A binder to this site on the Asp23/Gls24 family envelope stress response protein of Actinomycetes had to satisfy three kinds of chemistry at once: the backbone of an exposed strand, a patch of nonpolar side chains, and a scattering of both positive and negative charges. All structures and outcomes below were computed, not measured.

Target sequence: MDAASQELTAARIAEIVSRVPGVAALDGGMFGEVATYLPHERILGVRLRDDGSVDVHVTAYRGVPLPQLAARIRRALAENVRIDVTIADIVEPG

Starting minibinder, 64 residues: DNVEIIRFRGFYIVLEPSPDGKTVMVSVYVPDEDDPKRLDLLYRKIVPAKDAEAKVEEVLKYLN

Folding the sequences together gives this model.
């Protein structure tokens, strides 16, 4: 997959995930290790693995049980590939 | 140095102290739905060691 295709895929995933109820933000992990790296930017919280699977990390709003939130994210992406979802932080709504 | 593992309602909560003892990494794993030998990471956060017990108590509330 070339860089332009990775950018379109990762950006679309990030946009979909950011709109899932209960998701506060995409989260790049403790060391920024969960990201799609592009020539002039990086898309935090989305990593496209070599086997075609997707790794998504988020900050969650308090209130939704974490397993339910992970399932919402997987359902919203509606992909035939493996999607790993990790909650990296929990915050109070505004 | 001592890793602590807590079983809760099918989840595995793992506490891993940093080498200097100042922080603890708190992780929650859940058994994979498709591969029973695999654990999937659901939650992970590093907290000051003094906050680790409180963080575990808080995290347990998020798993319902």
């Amino acid at each position: 997959m070339d860089a332009a295709s990775q950018e379109l895929t990762a950006a679309r995933i990030a946009e979909i995930v950011s709109r899932v109820p209960g998701v506060a933000a995409l989260d790049g992990g403790m060391f920024g290790e969960v990201a799609t790296y592009l020539p002039h930017e990086r898309i935090l919280g989305v990593r496209l693995r070599d086997d075609g699977s997707v790794d998504v990390h988020v900050t969650a709003y308090r209130g939704v049980p974490l397993p339910q939130l992970a399932a919402r994210i997987r359902r919203a992406l509606a992909e035939n590939v493996r999607i790993d979802v990790t909650i990296a932080d929990i915050v109070e709504p505004g | 140095d001592n890793v602590e593992i807590i079983r809760f309602r099918g989840f595995y909560i793992v506490l891993e102290p940093s080498p200097d003892g100042k922080t603890v990494m708190v992780s929650v794993y859940v058994p994979d739905e498709d591969d029973p030998k695999r654990l999937d990471l659901l939650y992970r956060k590093i907290v000051p060691a003094k906050d680790a017990e409180a963080k575990v108590e808080e995290v347990l509330k998020y798993l319902n």

Initially, the binder's fourth strand made backbone hydrogen bonds with target Ile87, while its helix lay against target Leu66 and Ile90. Each trial modified the best design so far. Residues belong to the binder unless assigned to the target.

## Trial 1: Arg38 and Asp40

When Arg38Lys/Asp40Ile was tried, predicted binding dropped. Arg38, in a loop, had rested against target Arg82 despite their like charges, and Asp40, on the fourth strand, had formed a salt bridge with that arginine. The variant could not be placed reliably; losing the acid may have contributed.

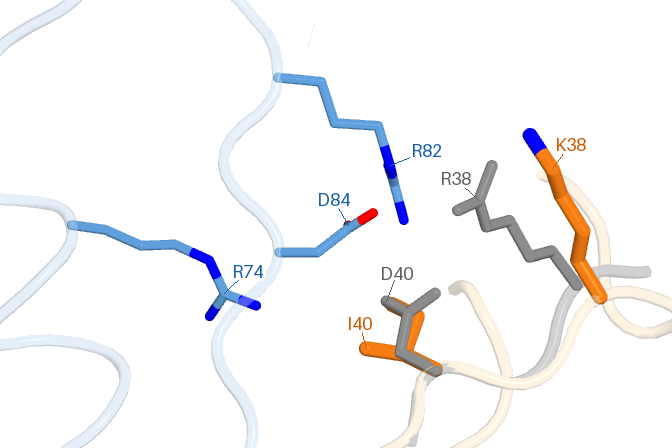
Arg38Lys/Asp40Ile overlaid on the earlier pose, with old side chains gray, new ones orange, and target Arg74, Arg82 and Asp84 blue. In every panel, a dashed line is a polar contact in that particular model; a bond that most other predictions lack is treated as absent in the text.

## Trial 2: Val30 and Tyr43

With Val30Gln/Tyr43Phe in place, modelled binding rose sharply, and both swaps were kept. The fourth-strand ring still lay against target Leu66 and Ile87 but exchanged target Ile90 for Asp89, which also gained a salt bridge from Lys55. Gln30, on the third strand, only grazed target Pro67. Shedding the hydroxyl plausibly suited the ring's largely nonpolar surroundings, although neither swap was tested alone.

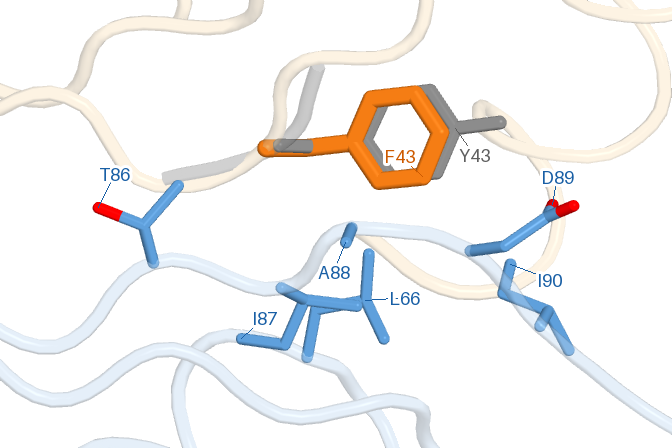
Tyr43Phe beside target Leu66, Ile87, Asp89 and Ile90.

## Trial 3: Arg44 and Leu63

Following Arg44Asp/Leu63Ile, predicted binding was greatly reduced. Arg44 had bonded through its backbone to target Ile87, and the helix's Leu63 had touched target Leu66. No dependable complex emerged. Aspartate is a poor strand former and isoleucine suits helices less than leucine does, so either might have disturbed the binding face.

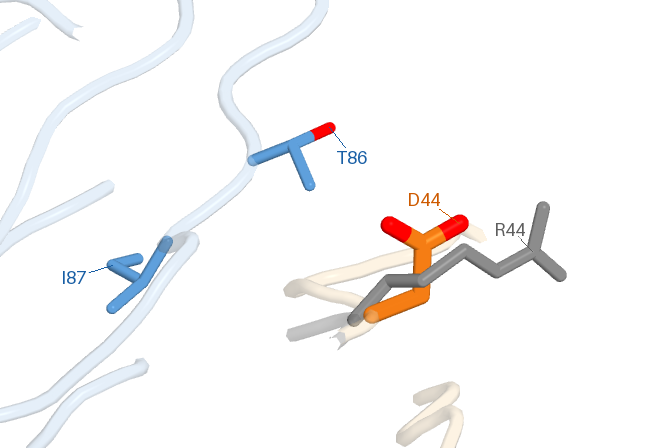
Arg44Asp overlaid on the earlier pose, near target Thr86 and Ile87.

## Trial 4: Phe43 and Lys55

The Phe43His/Lys55Met variant was predicted to bind far more weakly than the best design so far. Its placement was uncertain, but histidine brought polarity to a position facing target Leu66 and Ile87, and methionine could not preserve the salt bridge to target Asp89. Both may have been costly.

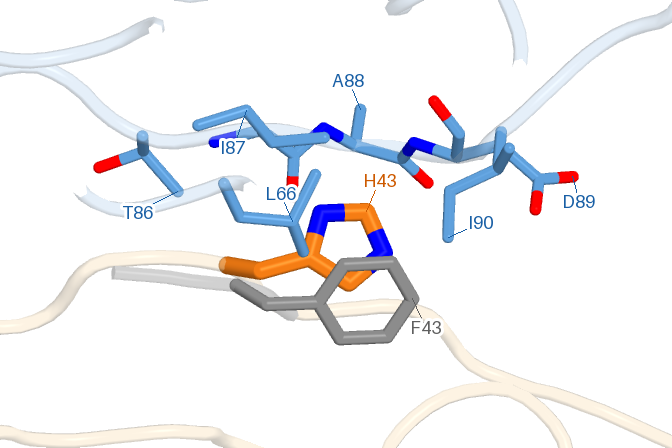
Phe43His overlaid on the earlier pose, near target Leu66, Ile87 and Asp89.

## Trial 5: Glu58 and Tyr62

Glu58Leu/Tyr62Ser strengthened computed binding, and both helix swaps were carried forward. Glu58 had sat near the like charge of target Asp89, whereas leucine packed against target Arg62 and Ile90. Serine gave up tyrosine's contacts with those two residues but kept its packing and backbone hydrogen bond with target Leu66. The pair seemingly relieved a repulsion while keeping the same surface covered.

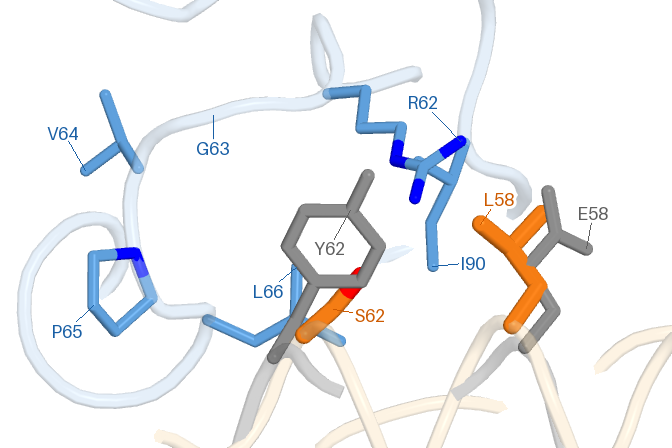
Glu58Leu/Tyr62Ser beside target Arg62, Leu66 and Ile90.

## Trial 6: Ile5 and Ser62

Modelling Ile5Thr/Ser62Asn suggested essentially unchanged binding, and the pair was not kept. Position 5 made no lasting contact before or after. Asn62 added a hydrogen bond to the backbone of target Gly63 and touched target Ile90. Possibly offsetting this, Asp32 lost its salt bridge to target Arg82, and Leu63 its contact with target Pro67.

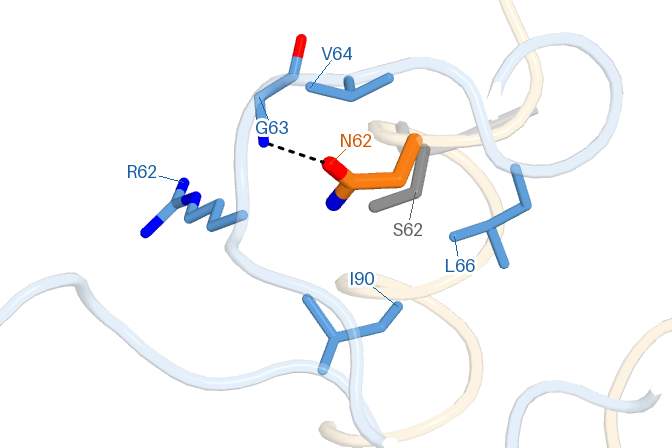
Ser62Asn beside target Gly63, Leu66 and Ile90.

## Trial 7: Leu41 and Phe43

When Leu41Met/Phe43Glu was tried, predicted binding dropped steeply. Leu41 had rested on target Thr86, and Phe43 by now touched target Leu66, Ile87, Asp89 and Ile90. The new contacts were unresolved, but a carboxylate among nonpolar groups and beside another acid was probably unfavorable.

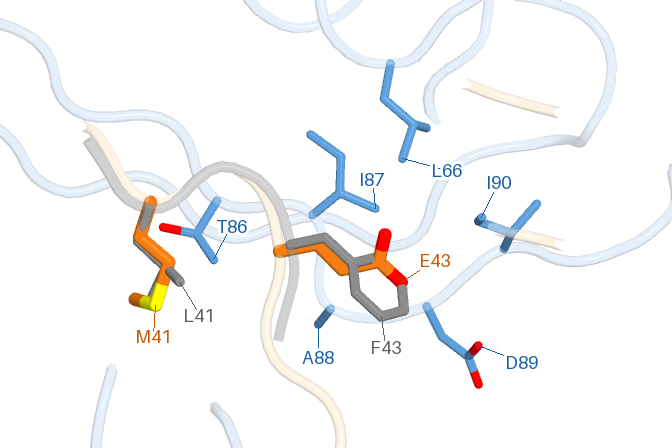
Leu41Met/Phe43Glu overlaid on the earlier pose, near target Leu66, Thr86, Ile87 and Asp89.

## Trial 8: Leu42 and Lys55

With Leu42Val/Lys55Arg in place, modelled binding fell sharply. Leu42 had reached from the fourth strand to target Leu66 and Pro67, perhaps too far for valine. Arginine retained the charge that had paired with target Asp89, though in a different shape. Without a trustworthy complex, the cause remained open.

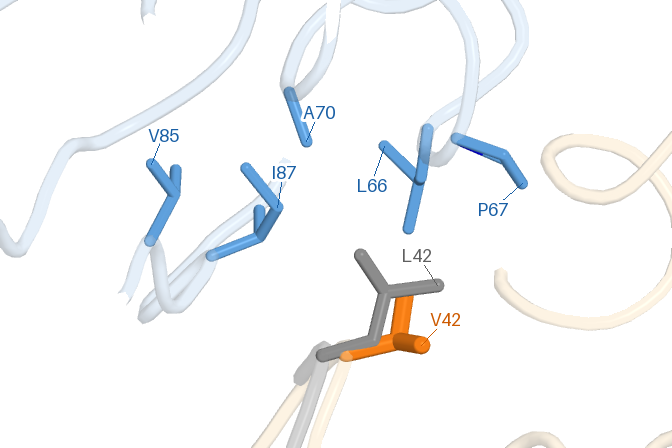
Leu42Val beside target Leu66, Pro67 and Ile87.

## Trial 9: Asp32 and Arg38

Following Asp32Thr/Arg38Tyr, predicted binding was reduced. Both loop residues had engaged target Arg82, Asp32 by a salt bridge and Arg38 by packing, and neither replacement held a lasting contact. Those losses apparently outweighed any relief of repulsion between the arginines.

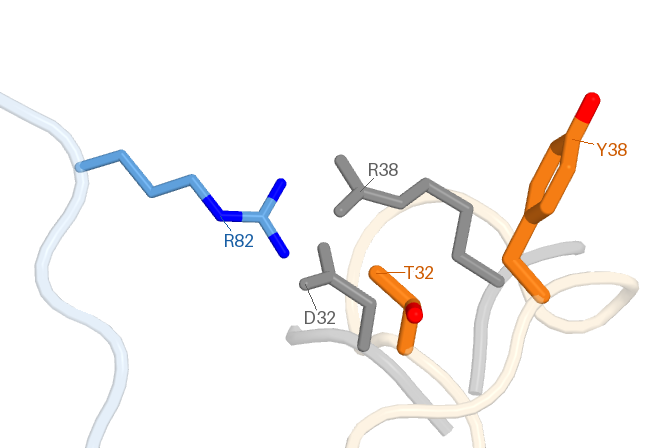
Asp32Thr/Arg38Tyr with target Arg82.

## Trial 10: Arg9 and Lys61

The Arg9Gly/Lys61Glu variant was predicted to bind more strongly than the best design so far, and replaced it. Lys61, on the helix, had stood near the positive target Arg62; glutamate turned that repulsion into a salt bridge. Loop position 9 had no stable contact either way, making the charge reversal the likelier cause, though an indirect effect of glycine remained possible.

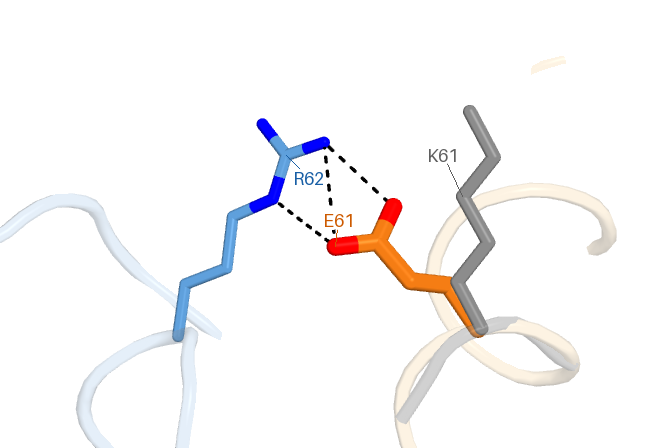
Lys61Glu beside target Arg62.

## Trial 11: Leu42 and Lys55

Leu42Tyr/Lys55Gln left the binder with much lower computed affinity. Tyrosine kept the backbone bond to target Ile87, traded target Pro67 for Ala70, and hydrogen-bonded to the backbone of target Leu66. Glutamine lost the salt bridge to target Asp89. The shifted packing, the missing charge, or both could have been responsible.

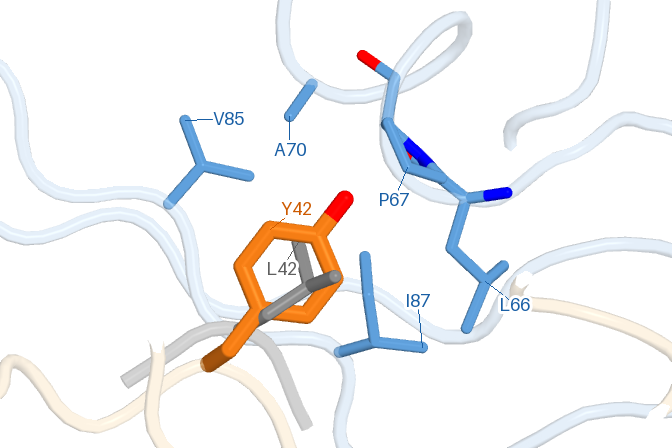
Leu42Tyr beside target Leu66, Pro67, Ala70 and Ile87.

## Trial 12: Phe11 and Phe43

Modelling Phe11Tyr/Phe43Ile suggested far poorer binding. Phe11, on the second strand, had leaned on target Pro67, and Phe43 on the patch around target Ile87; the variant found no convincing position. Isoleucine, though nonpolar, may have substituted badly for a flat ring, but the hydroxyl added at position 11 could also have mattered.

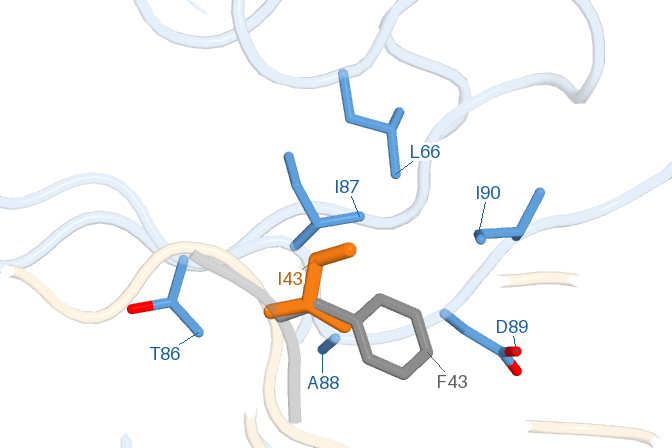
Phe43Ile beside target Leu66, Ile87, Asp89 and Ile90.

## Trial 13: Leu58 and Leu63

When Leu58Phe/Leu63Met was tried, predicted binding dropped greatly. Yet Phe58 still met target Arg62 and Ile90, Met63 kept target Leu66 and added target Pro67, and Arg38 gained packing against target Arg82. The contacts did not explain the loss.

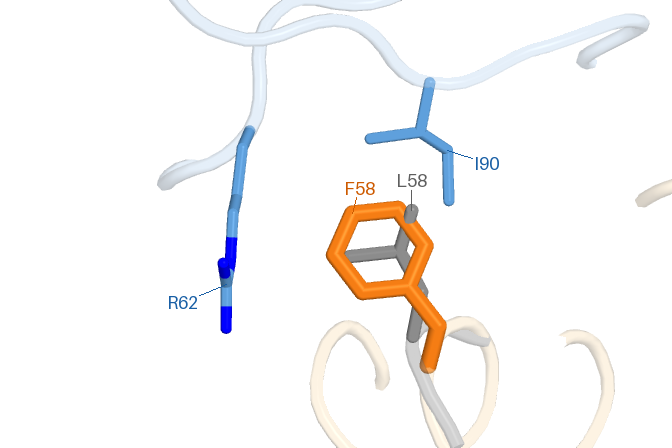
Leu58Phe beside target Arg62 and Ile90.

## Trial 14: Leu41 and Ser62

With Leu41Thr/Ser62Trp in place, modelled binding fell steeply, and the arrangement became uncertain. Threonine offered less nonpolar surface to target Thr86. Tryptophan may have hindered the backbone's approach to target Leu66, although tyrosine had fitted there, so bulk alone was an incomplete explanation.

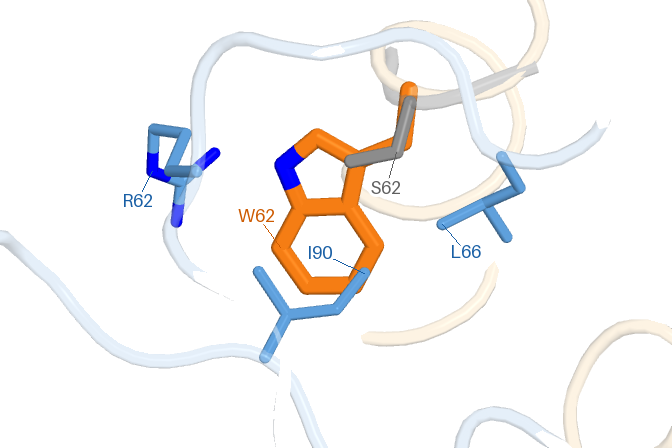
Ser62Trp beside target Arg62, Leu66 and Ile90.

## Trial 15: Phe43 and Leu63

Following Phe43Trp/Leu63Lys, predicted binding was severely reduced. Both original residues had touched target Leu66, and their replacements could not be located with confidence. A larger ring, a new charge, or both presumably fitted that nonpolar patch poorly.

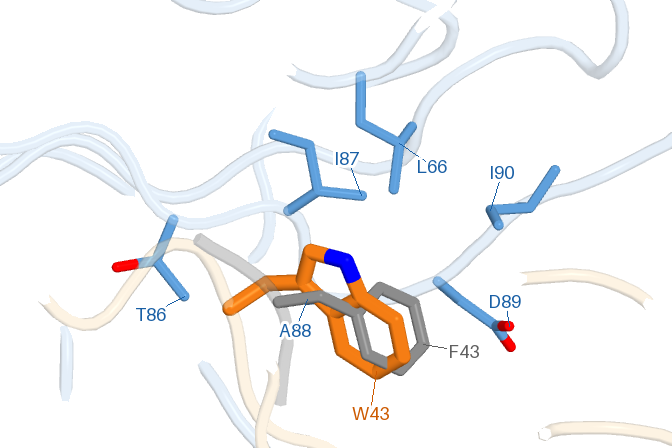
Phe43Trp overlaid on the earlier pose, near target Leu66, Ile87 and Ile90.

## Trial 16: Glu16 and Glu33

The Glu16Thr/Glu33Pro variant was a stronger predicted binder than the best design so far, and was adopted. Neither glutamate had made lasting contact, nor did Thr16, but Pro33 rested against target Arg74. Asp34 gained a salt bridge to target Arg82, while Asp40 switched from that residue to target Arg74, also nearing the like charge of target Asp84. Proline may have reshaped its loop to favor these pairings.

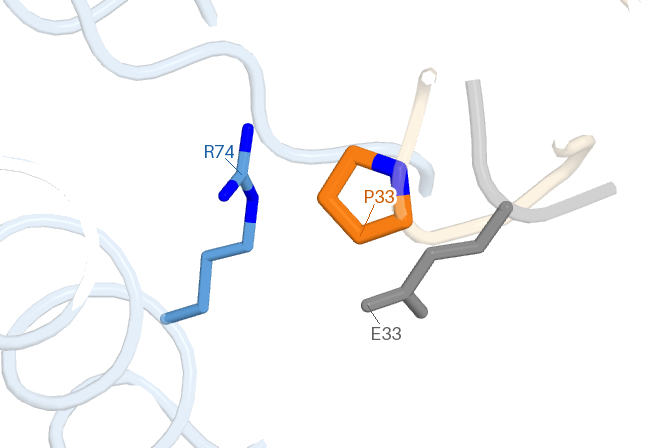
Glu33Pro beside target Arg74.

## Trial 17: Pro31 and Leu60

Pro31Lys/Leu60Lys weakened computed binding. Neither position, on the third strand and helix respectively, consistently touched the target before or after, but Lys45 lost its packing against target Ala88. The effect was probably indirect, perhaps through the binder's own fold.

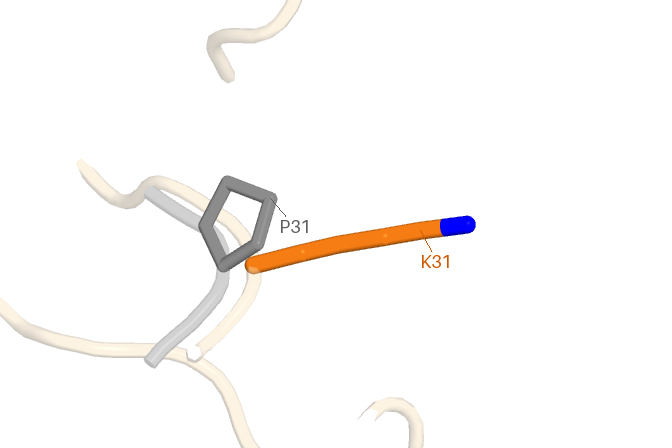
Pro31Lys, with no target residue close enough to be drawn.

## What the predictions favored

The best design overall carried Arg9Gly/Glu16Thr/Val30Gln/Glu33Pro/Tyr43Phe/Glu58Leu/Lys61Glu/Tyr62Ser and was predicted to bind far better than the starting design.

Final sequence: DNVEIIRFGGFYIVLTPSPDGKTVMVSVYQPDPDDPKRLDLLFRKIVPAKDAEAKVELVLESLN

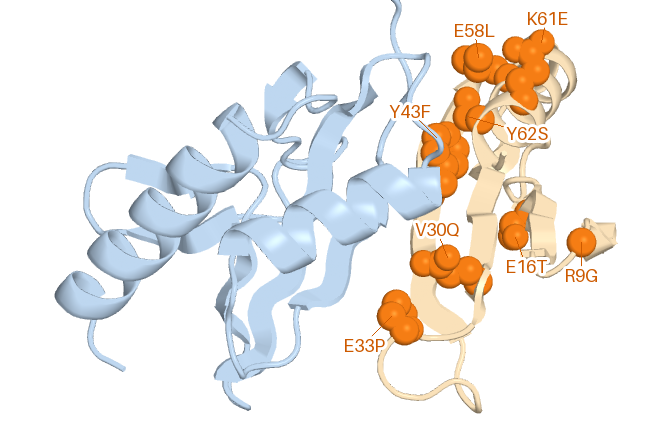
The whole final complex, with the target pale blue, the binder pale orange, and side chains that differ from the start as orange spheres.

Because swaps came in pairs, preferences at single positions remained inferences. The predictions favored a strand, residues 41 to 44, hydrogen-bonded along target Thr86 and Ile87, with leucines at 41 and 42 and phenylalanine at 43. Phe11, Leu58 and Leu63 extended the nonpolar cover over target Leu66, Pro67 and Ile90, and a small polar residue, serine or asparagine, suited position 62.

Around this core they favored complementary charges: Lys45 and Lys55 for target Asp89, Glu61 for target Arg62, and aspartates at 32, 34 and 40, alongside Pro33, for target Arg74 and Arg82. They argued against removing those salt bridges, putting charge into the nonpolar patch, or reshaping Leu42 and Phe43, even with other hydrophobic side chains.